Reworking a Nanobody Against a DUF3343 Domain Protein

The surface to be covered is a mostly greasy patch where a helix lies beside strands, with charged side chains around it. It belongs to a DUF3343 domain-containing protein from a Clostridiaceae bacterium.

Target sequence: MKTYLITFSQTSQAIRGEGLLLDRGLSVKVIPLPSQIGAGCGICFRIQASELEEAGHCLREAGIEDIGIYEKTPKGYKEIER

The target's helices contribute Thr11, Ser12, Ile15, Arg16, Glu18, Gly19, Leu22 and Asp23. Its strands add Lys29, Val30, Ile31, Pro32, Ile43 and Arg46, and a loop adds Gly42. A binder therefore meets apolar side chains, exposed strand backbone and the positive charges of Lys29, Arg16 and Arg46.

The binder is a nanobody, which reaches its target mainly through three loops, CDR1 to CDR3. Numbers run sequentially along each chain, not by an antibody scheme.

Starting binder: QVQLVESGGGLVQTGDSLRLSCAASGRTDGILLMGWFRQAPGKERELVAAIEWDDGSTYYADFAKGRFTISRDNAKNMLYLRMSSLKPEDTAVYYCAAIVYYVDSSGEESETYWGQGTQVTVSS

Folding the sequences together gives this model.
Amino acid sequence: MKTYLITFSQTSQAIRGEGLLLDRGLSVKVIPLPSQIGAGCGICFRIQASELEEAGHCLREAGIEDIGIYEKTPKGYKEIER
Amino acid sequence: QVQLVESGGGLVQTGDSLRLSCAASGRTDGILLMGWFRQAPGKERELVAAIEWDDGSTYYADFAKGRFTISRDNAKNMLYLRMSSLKPEDTAVYYCAAIVYYVDSSGEESETYWGQGTQVTVSS
Repeated sequence: MKTYLITFSQTSQAIRGEGLLLDRGLSVKVIPLPSQIGAGCGICFRIQASELEEAGHCLREAGIEDIGIYEKTPKGYKEIER
Repeated sequence: QVQLVESGGGLVQTGDSLRLSCAASGRTDGILLMGWFRQAPGKERELVAAIEWDDGSTYYADFAKGRFTISRDNAKNMLYLRMSSLKPEDTAVYYCAAIVYYVDSSGEESETYWGQGTQVTVSS
């Protein structure tokens, strides 16, 4: 099963983003930002592949566009174009 | 699990200061972030301030900037909110919240815990 991380440049964006996604009924888990990802605030979201498109759309609609999206791979993390 | 107990609320006058405290107990070693939220009657609960537990990075809602200060004491598992220049619109129940990260047999998980709230009433 593929999982993704959504990363934020600032903690305020992550907090606002979590509220927006939960209001939409999306299942996100807040986790520490993995050390392999060198940019962003110290927390990020883990989300399942089936919800990623809706989550990204929700954040963009709310003006939260400075985000990173990463796919977990056997060797670490791979940044994905949004 | 994690228990959060707020204290320090009360009735104060416009312009006064007040310090809220939140004691965290139980399984606290996975705390990622703690924060203060508030809810006035008939309104949605809104973020006031948050602090990343390890490095102390802070975030404030716009209405709180310049008036409120969030801080923590990791050794005592205490979260604080110093509120100054209080206004009647700050009247609300103030809640402490914590996001706790852990790993179990189903993988990496997180959970948000809430206190019972402490009432702050600011009279004109």

Structures and effects alike are computed, not measured: each effect comes from comparing how a structure predictor rates the modelled interfaces. The starting binder, the first baseline, has no reliably predicted placement on the target, so its contacts are unknown.

1. Problem: Glu109 sits in the binder's CDR3. The substitution E109Y trades its negative charge for a large aromatic ring, while the baseline's contacts remain unresolved. What happens to binding? Solution: The variant is predicted to bind worse, so the baseline stays. No dependable placement emerges, and the contacts cannot explain the result. Losing a negative charge may matter near a target carrying Lys29 and Arg46.

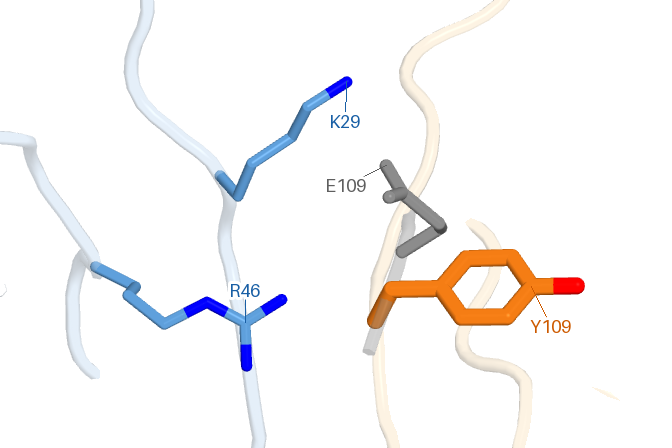
Close-up of E109Y with the target's Lys29 and Arg46; the old side chain is gray, the new one orange and the target's residues blue. Throughout, dashed lines are the polar contacts of just the one model drawn; the description keeps to bonds found in a majority of the models.

2. Problem: Next door in CDR3, E108W replaces the binder's Glu108 with tryptophan, bulky and uncharged. The old residue has no trustworthy contacts to report. Does the big ring help? Solution: The predicted effect is negative, and the baseline is unchanged. The placement is still unsettled, so any reason is tentative; the lost acid is one candidate.

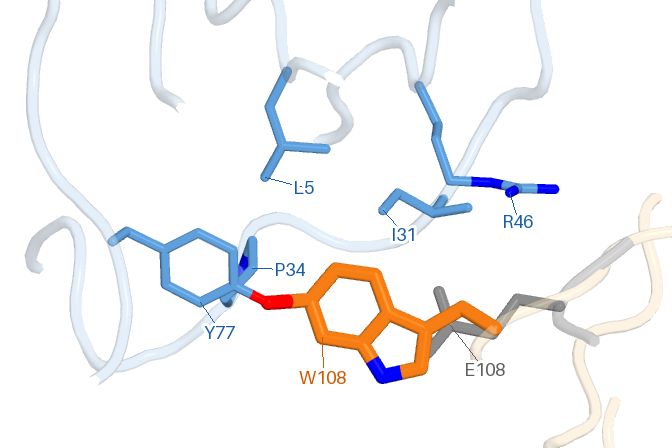
Close-up of E108W with the target's Ile31, Pro34 and Arg46 among the residues drawn.

3. Problem: E108Q is a gentler test at the same binder position, since glutamine is close to glutamate in size but carries no charge. Glu108's contacts are still undefined. Is size enough? Solution: It seems not, as the substitution is predicted to impair binding and is not kept. No placement can be trusted here either, but the result is in line with a preference for negative charge.

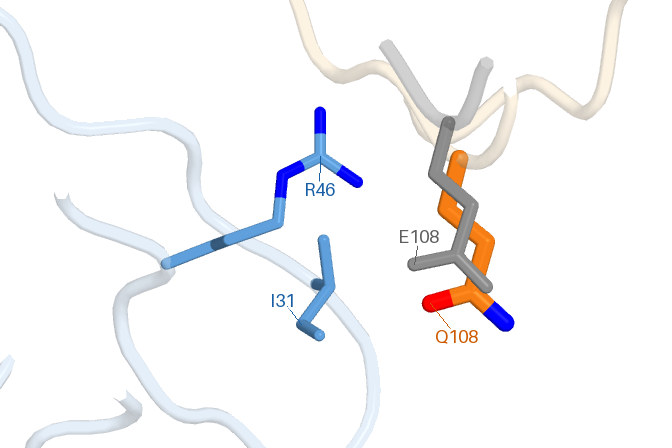
Close-up of E108Q with the target's Ile31 and Arg46.

4. Problem: Glu52 lies in the binder's CDR2, again without a resolved contact. E52I swaps this charged side chain for a branched, apolar one. How does the target receive it? Solution: The variant is predicted to bind far better and becomes the baseline. The model now settles on a placement, with Ile52 against the target's Thr11 and Ile43. An apolar side chain probably suits Ile43 better than a charged one.

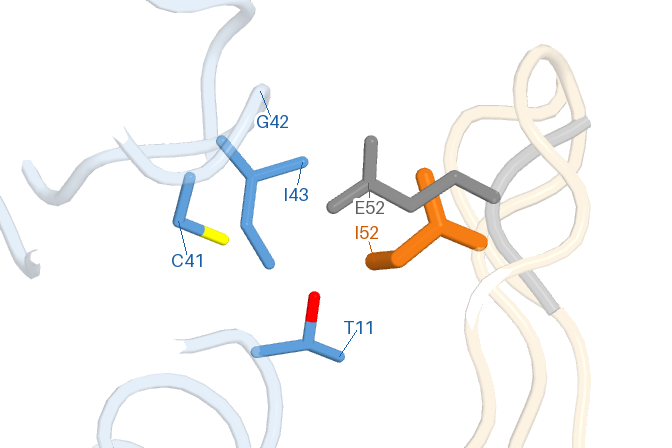
Close-up of E52I with the target's Thr11, Cys41, Gly42 and Ile43.

5. Problem: With a placement in hand, contacts can be read. Leu32 in the binder's CDR1 rests on the target's Val30, Ile31 and Pro32. Glu108 touches Ile31, and its backbone hydrogen-bonds to Arg46. What does L32F/E108R do? Solution: Binding is predicted to be much worse, and the baseline holds. The reliable placement disappears. The new arginine brings positive charge towards Arg46, a likely liability, but the pair cannot show which substitution does the harm.

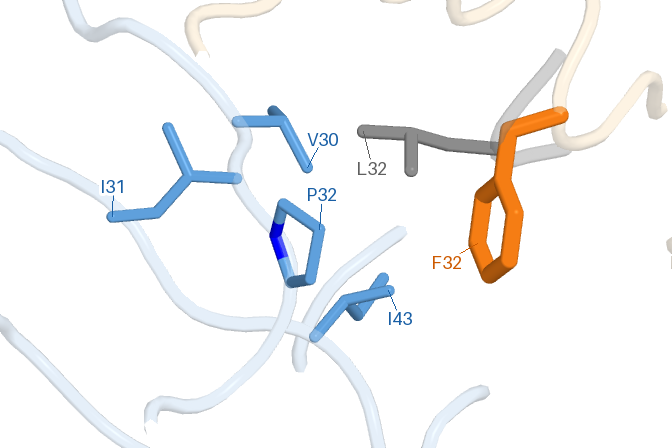
Close-up of L32F with the target's Val30, Ile31, Pro32 and Ile43.

6. Problem: Ser110, in the binder's CDR3, uses its side chain to hydrogen-bond to the backbone of the target's Val30. S110N keeps a polar group but enlarges it. Can asparagine stand in? Solution: The predicted effect is strongly negative, so serine remains in the baseline. The placement is no longer dependable, and the hydrogen bond cannot be counted on. Asparagine's extra size may be poorly tolerated here.

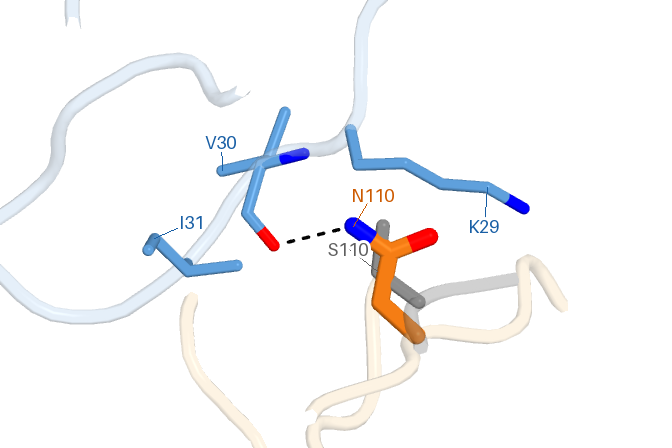
Close-up of S110N with the target's Lys29, Val30 and Ile31.

7. Problem: Glu108 of the binder still touches Ile31 and hydrogen-bonds through its backbone to Arg46. E108M offers a flexible, apolar side chain to the greasy neighbours. Is that a gain? Solution: No; the variant is predicted to bind worse and is set aside. Met108 keeps both interactions and adds Pro32, although the binder's Tyr101 loses its contact with Ile31. The missing negative charge near Arg46 may outweigh the added apolar contact.

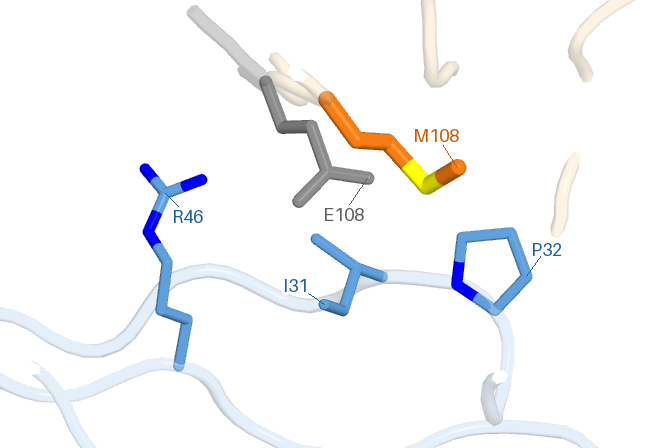
Close-up of E108M with the target's Ile31, Pro32 and Arg46.

8. Problem: S110I returns to the serine whose side chain bonds to Val30's backbone. Isoleucine is larger and cannot form a side-chain hydrogen bond. How does the interface respond? Solution: The substitution is predicted to impair binding severely, leaving the baseline as it was. The model loses its settled placement. Both the added bulk and the lost polarity are plausible causes.

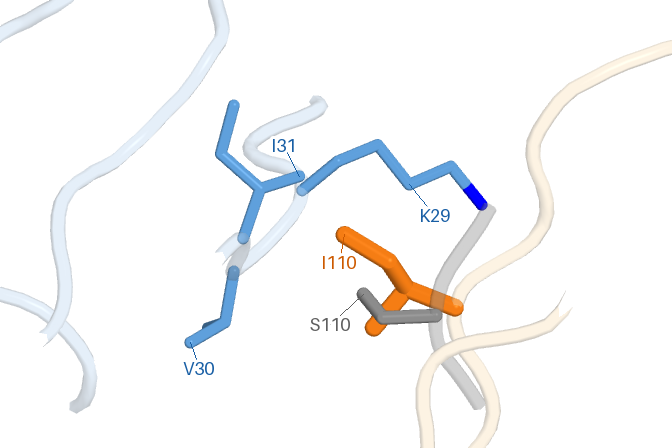
Close-up of S110I, laid onto the earlier design's pose, with the target's Lys29, Val30 and Ile31.

9. Problem: E108R now stands alone, with the binder's Leu32 left in place. Glu108 contacts Ile31, and its backbone bonds to Arg46. Is arginine acceptable by itself? Solution: Binding is again predicted to be much worse, and the baseline keeps glutamate. No reliable placement survives. Like charges near Arg46 probably repel. E108R alone is thus enough to do serious harm, while the effect of L32F remains unknown.

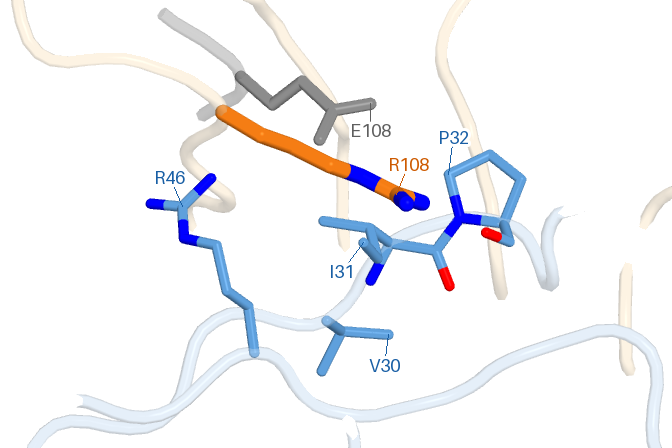
Close-up of E108R, laid onto the earlier design's pose, with the target's Val30, Ile31, Pro32 and Arg46.

10. Problem: Tyr59, in the binder's CDR2, lies over the helix residues Ser12, Ile15 and Arg16. Y59W exchanges one aromatic ring for a larger one. Does the helix accept it? Solution: The predicted effect is strongly negative, and tyrosine stays in the baseline. Trp59 still meets Ser12 and Ile15 but gives up Arg16. The larger ring may simply fit less well.

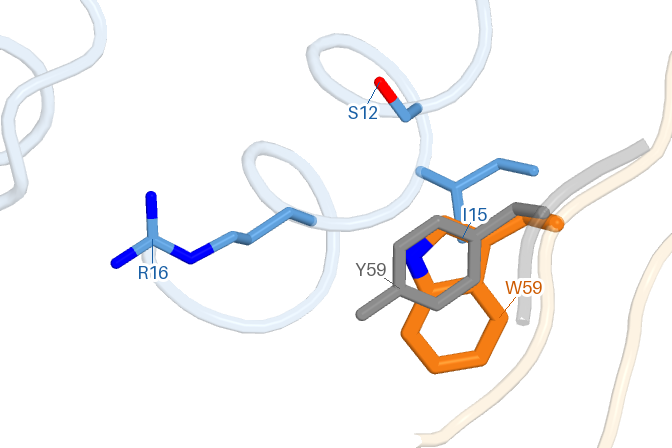
Close-up of Y59W with the target's Ser12, Ile15 and Arg16.

11. Problem: L32I/E108D makes two conservative changes in the binder. Leu32 covers Val30, Ile31 and Pro32; Glu108 touches Ile31 and bonds through its backbone to Arg46. Do such small adjustments matter? Solution: The variant is predicted to bind better and is the new baseline. Ile32 retains all three contacts, while Asp108 keeps the backbone bond but leaves Ile31. These contacts do not explain the gain, and the pair does not reveal which substitution brings it.

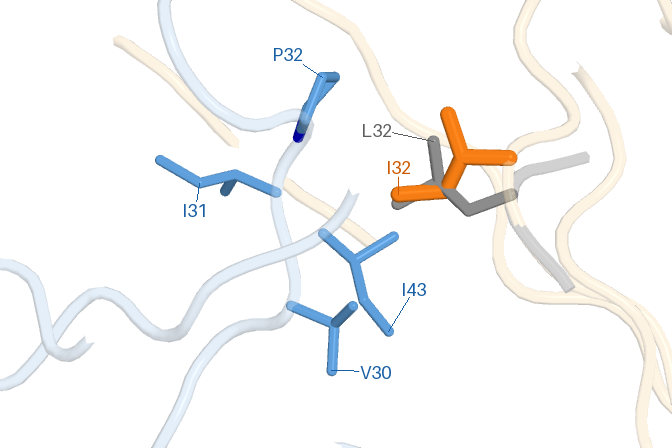
Close-up of L32I with the target's Val30, Ile31, Pro32 and Ile43.

12. Problem: In this baseline, the binder's Glu109 forms a salt bridge with Arg46. E109L puts an apolar side chain in its place. What becomes of the arginine? Solution: The neighbouring Asp108 takes up a salt bridge with it, yet the substitution is predicted to impair binding and is not carried forward. Leu109 itself finds no steady partner. Losing one of two nearby acids is a reasonable explanation.

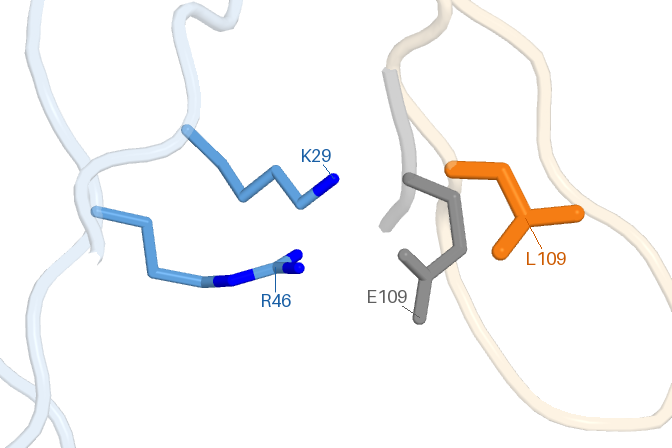
Close-up of E109L with the target's Lys29 and Arg46.

13. Problem: Y101S/S110Q alters two CDR3 positions of the binder. Tyr101 covers Ile31 and Pro32. Ser110 bonds through its backbone to Lys29 and through its side chain to Val30's backbone. Can the loop absorb both changes? Solution: It is predicted to bind much worse, so neither is kept. The dependable placement vanishes. Serine offers far less surface than tyrosine, and glutamine is bulkier than serine, but their shares of the damage cannot be separated.

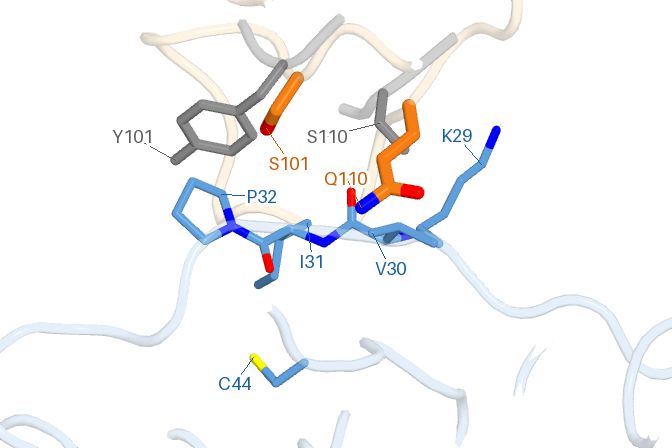
Close-up of Y101S and S110Q, laid onto the earlier design's pose, with the target's Lys29, Val30, Ile31, Pro32 and Cys44.

14. Problem: Tyr59 of the binder still lies on Ser12, Ile15 and Arg16. Y59G removes the side chain entirely. What does the helix side lose or gain? Solution: The predicted effect is positive, and this variant becomes the baseline. Gly59 only grazes Thr11, Ser12 and Ile15, and Glu109's salt bridge with Arg46 goes. In return, the binder's Leu33 meets Ile43, Phe37 meets Leu22 and Leu47 meets Ile15. Removing bulk may let these apolar residues come closer.

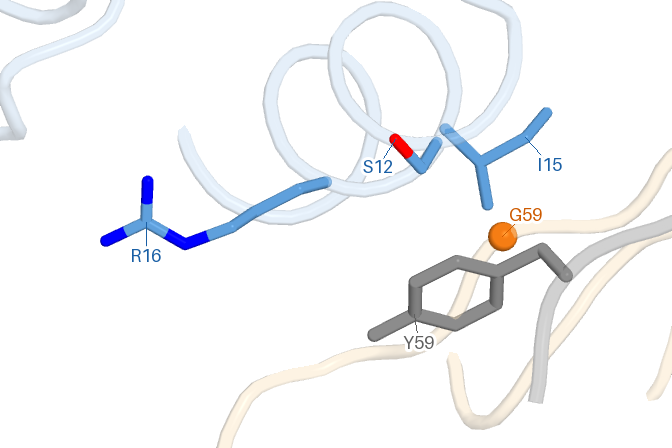
Close-up of Y59G with the target's Ser12, Ile15 and Arg16.

15. Problem: Ile99, in the binder's CDR3, touches Val30. I99L keeps the side chain apolar and the same size, changing only its branching. Is the difference felt? Solution: It is, for binding is predicted to be worse and the baseline stands. Leu99 keeps Val30, but Ile32 loses its own contact there, and Ser110's backbone bond to Lys29 disappears. The altered shape may disturb its neighbours.

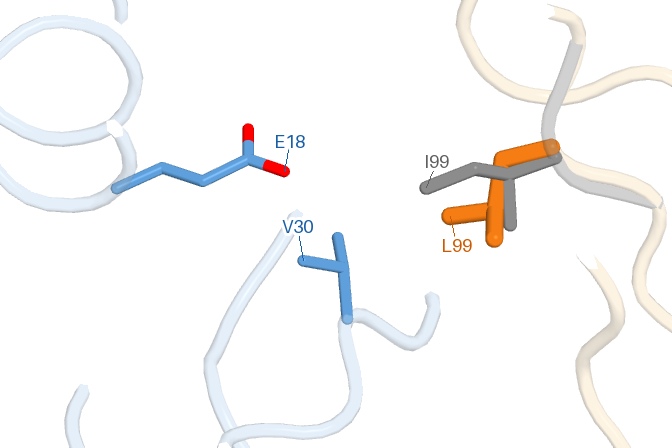
Close-up of I99L with the target's Glu18 and Val30.

16. Problem: Tyr101 of the binder covers Ile31 and Pro32. Y101W supplies a larger aromatic ring. Does more ring mean more binding? Solution: Not here; the variant is predicted to bind worse, and tyrosine is retained. Trp101 touches the same two residues, so the contacts offer no explanation.

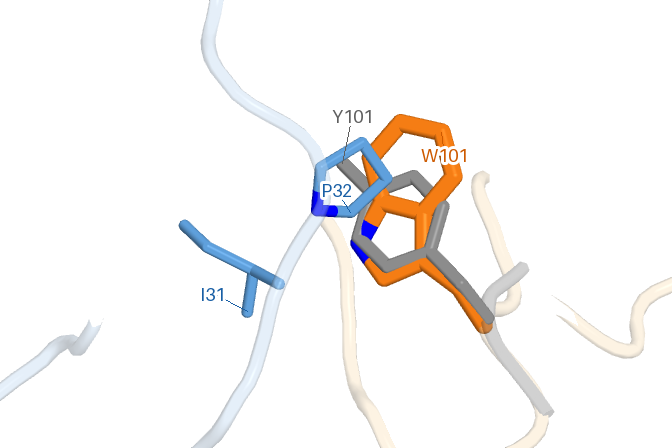
Close-up of Y101W with the target's Ile31 and Pro32.

17. Problem: Ser57, in the binder's CDR2, both touches Thr11 and hydrogen-bonds to it. S57A deletes only the hydroxyl group. How much does that group count? Solution: Enough that the substitution is predicted to impair binding, and the baseline does not move. Ala57 still touches Thr11 but cannot hydrogen-bond through its side chain. Leu33 also loses Ile15. The missing hydrogen bond is the likeliest reason.

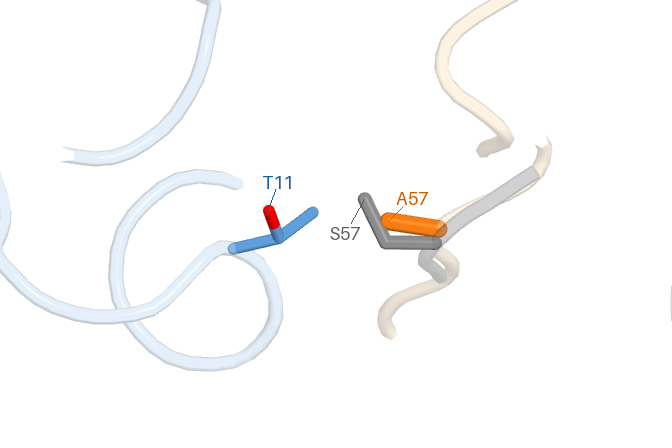
Close-up of S57A with the target's Thr11.

18. Problem: Asp108 of the binder now forms a salt bridge with Arg46. D108Y replaces the acid with a neutral aromatic ring. Can tyrosine hold the arginine? Solution: Only through a backbone hydrogen bond, and the predicted effect is strongly negative, so aspartate stays. Leu33 loses Ile43, Phe37 loses Leu22 and Tyr101 loses Ile31. Loss of the opposite charge probably weighs heavily.

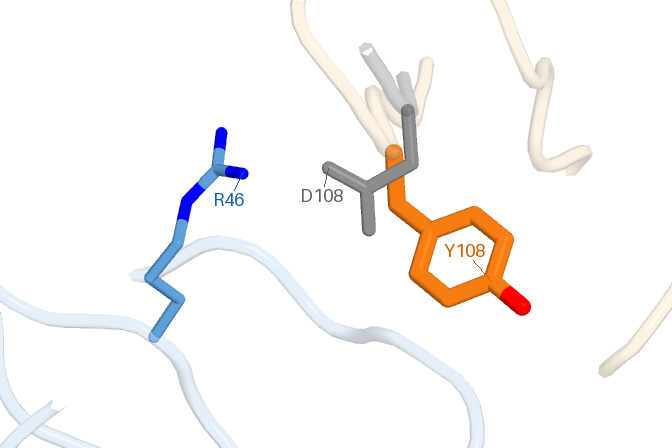
Close-up of D108Y with the target's Arg46.

The overall best is therefore the starting binder with E52I/L32I/E108D/Y59G, predicted to bind far better than the start.

Final binder: QVQLVESGGGLVQTGDSLRLSCAASGRTDGIILMGWFRQAPGKERELVAAIIWDDGSTGYADFAKGRFTISRDNAKNMLYLRMSSLKPEDTAVYYCAAIVYYVDSSGDESETYWGQGTQVTVSS

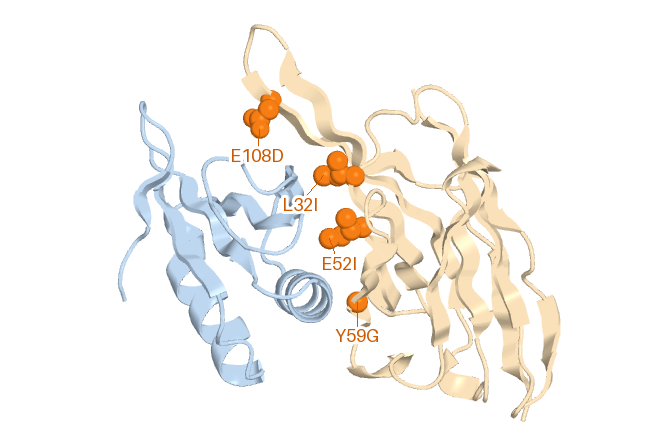
The whole final complex, with the target pale blue, the binder pale orange and the side chains that differ from the start shown as orange spheres.

What does this target want from a binder? The predictions favor apolar side chains over its greasy patch. Ile52 serves Thr11, Gly42 and Ile43, while Ile99 and Ile32 serve the strand around Val30. Isoleucine at 32 arrives only alongside E108D, so its own merit is unproven, as is any harm from phenylalanine there. Tyr101 suits Ile31 and Pro32, and a larger ring is not favored.

Position 108 calls for an acid facing Arg46: every neutral or positive replacement tried there is predicted to bind worse, with arginine and, in the later baseline, tyrosine especially costly. Glu109 also seems worth keeping, although its salt bridge is absent from the final model. Ser110 should stay small and able to hydrogen-bond to the strand, and Ser57 should keep its hydroxyl for Thr11. At position 59, the predictions favor glycine over tyrosine and disfavor tryptophan, so bulk there is best avoided. Leu33, Phe37, Leu47 and Ala50 add apolar contacts, and Asp62 pairs with Arg16; none of these was varied, so their importance remains untested.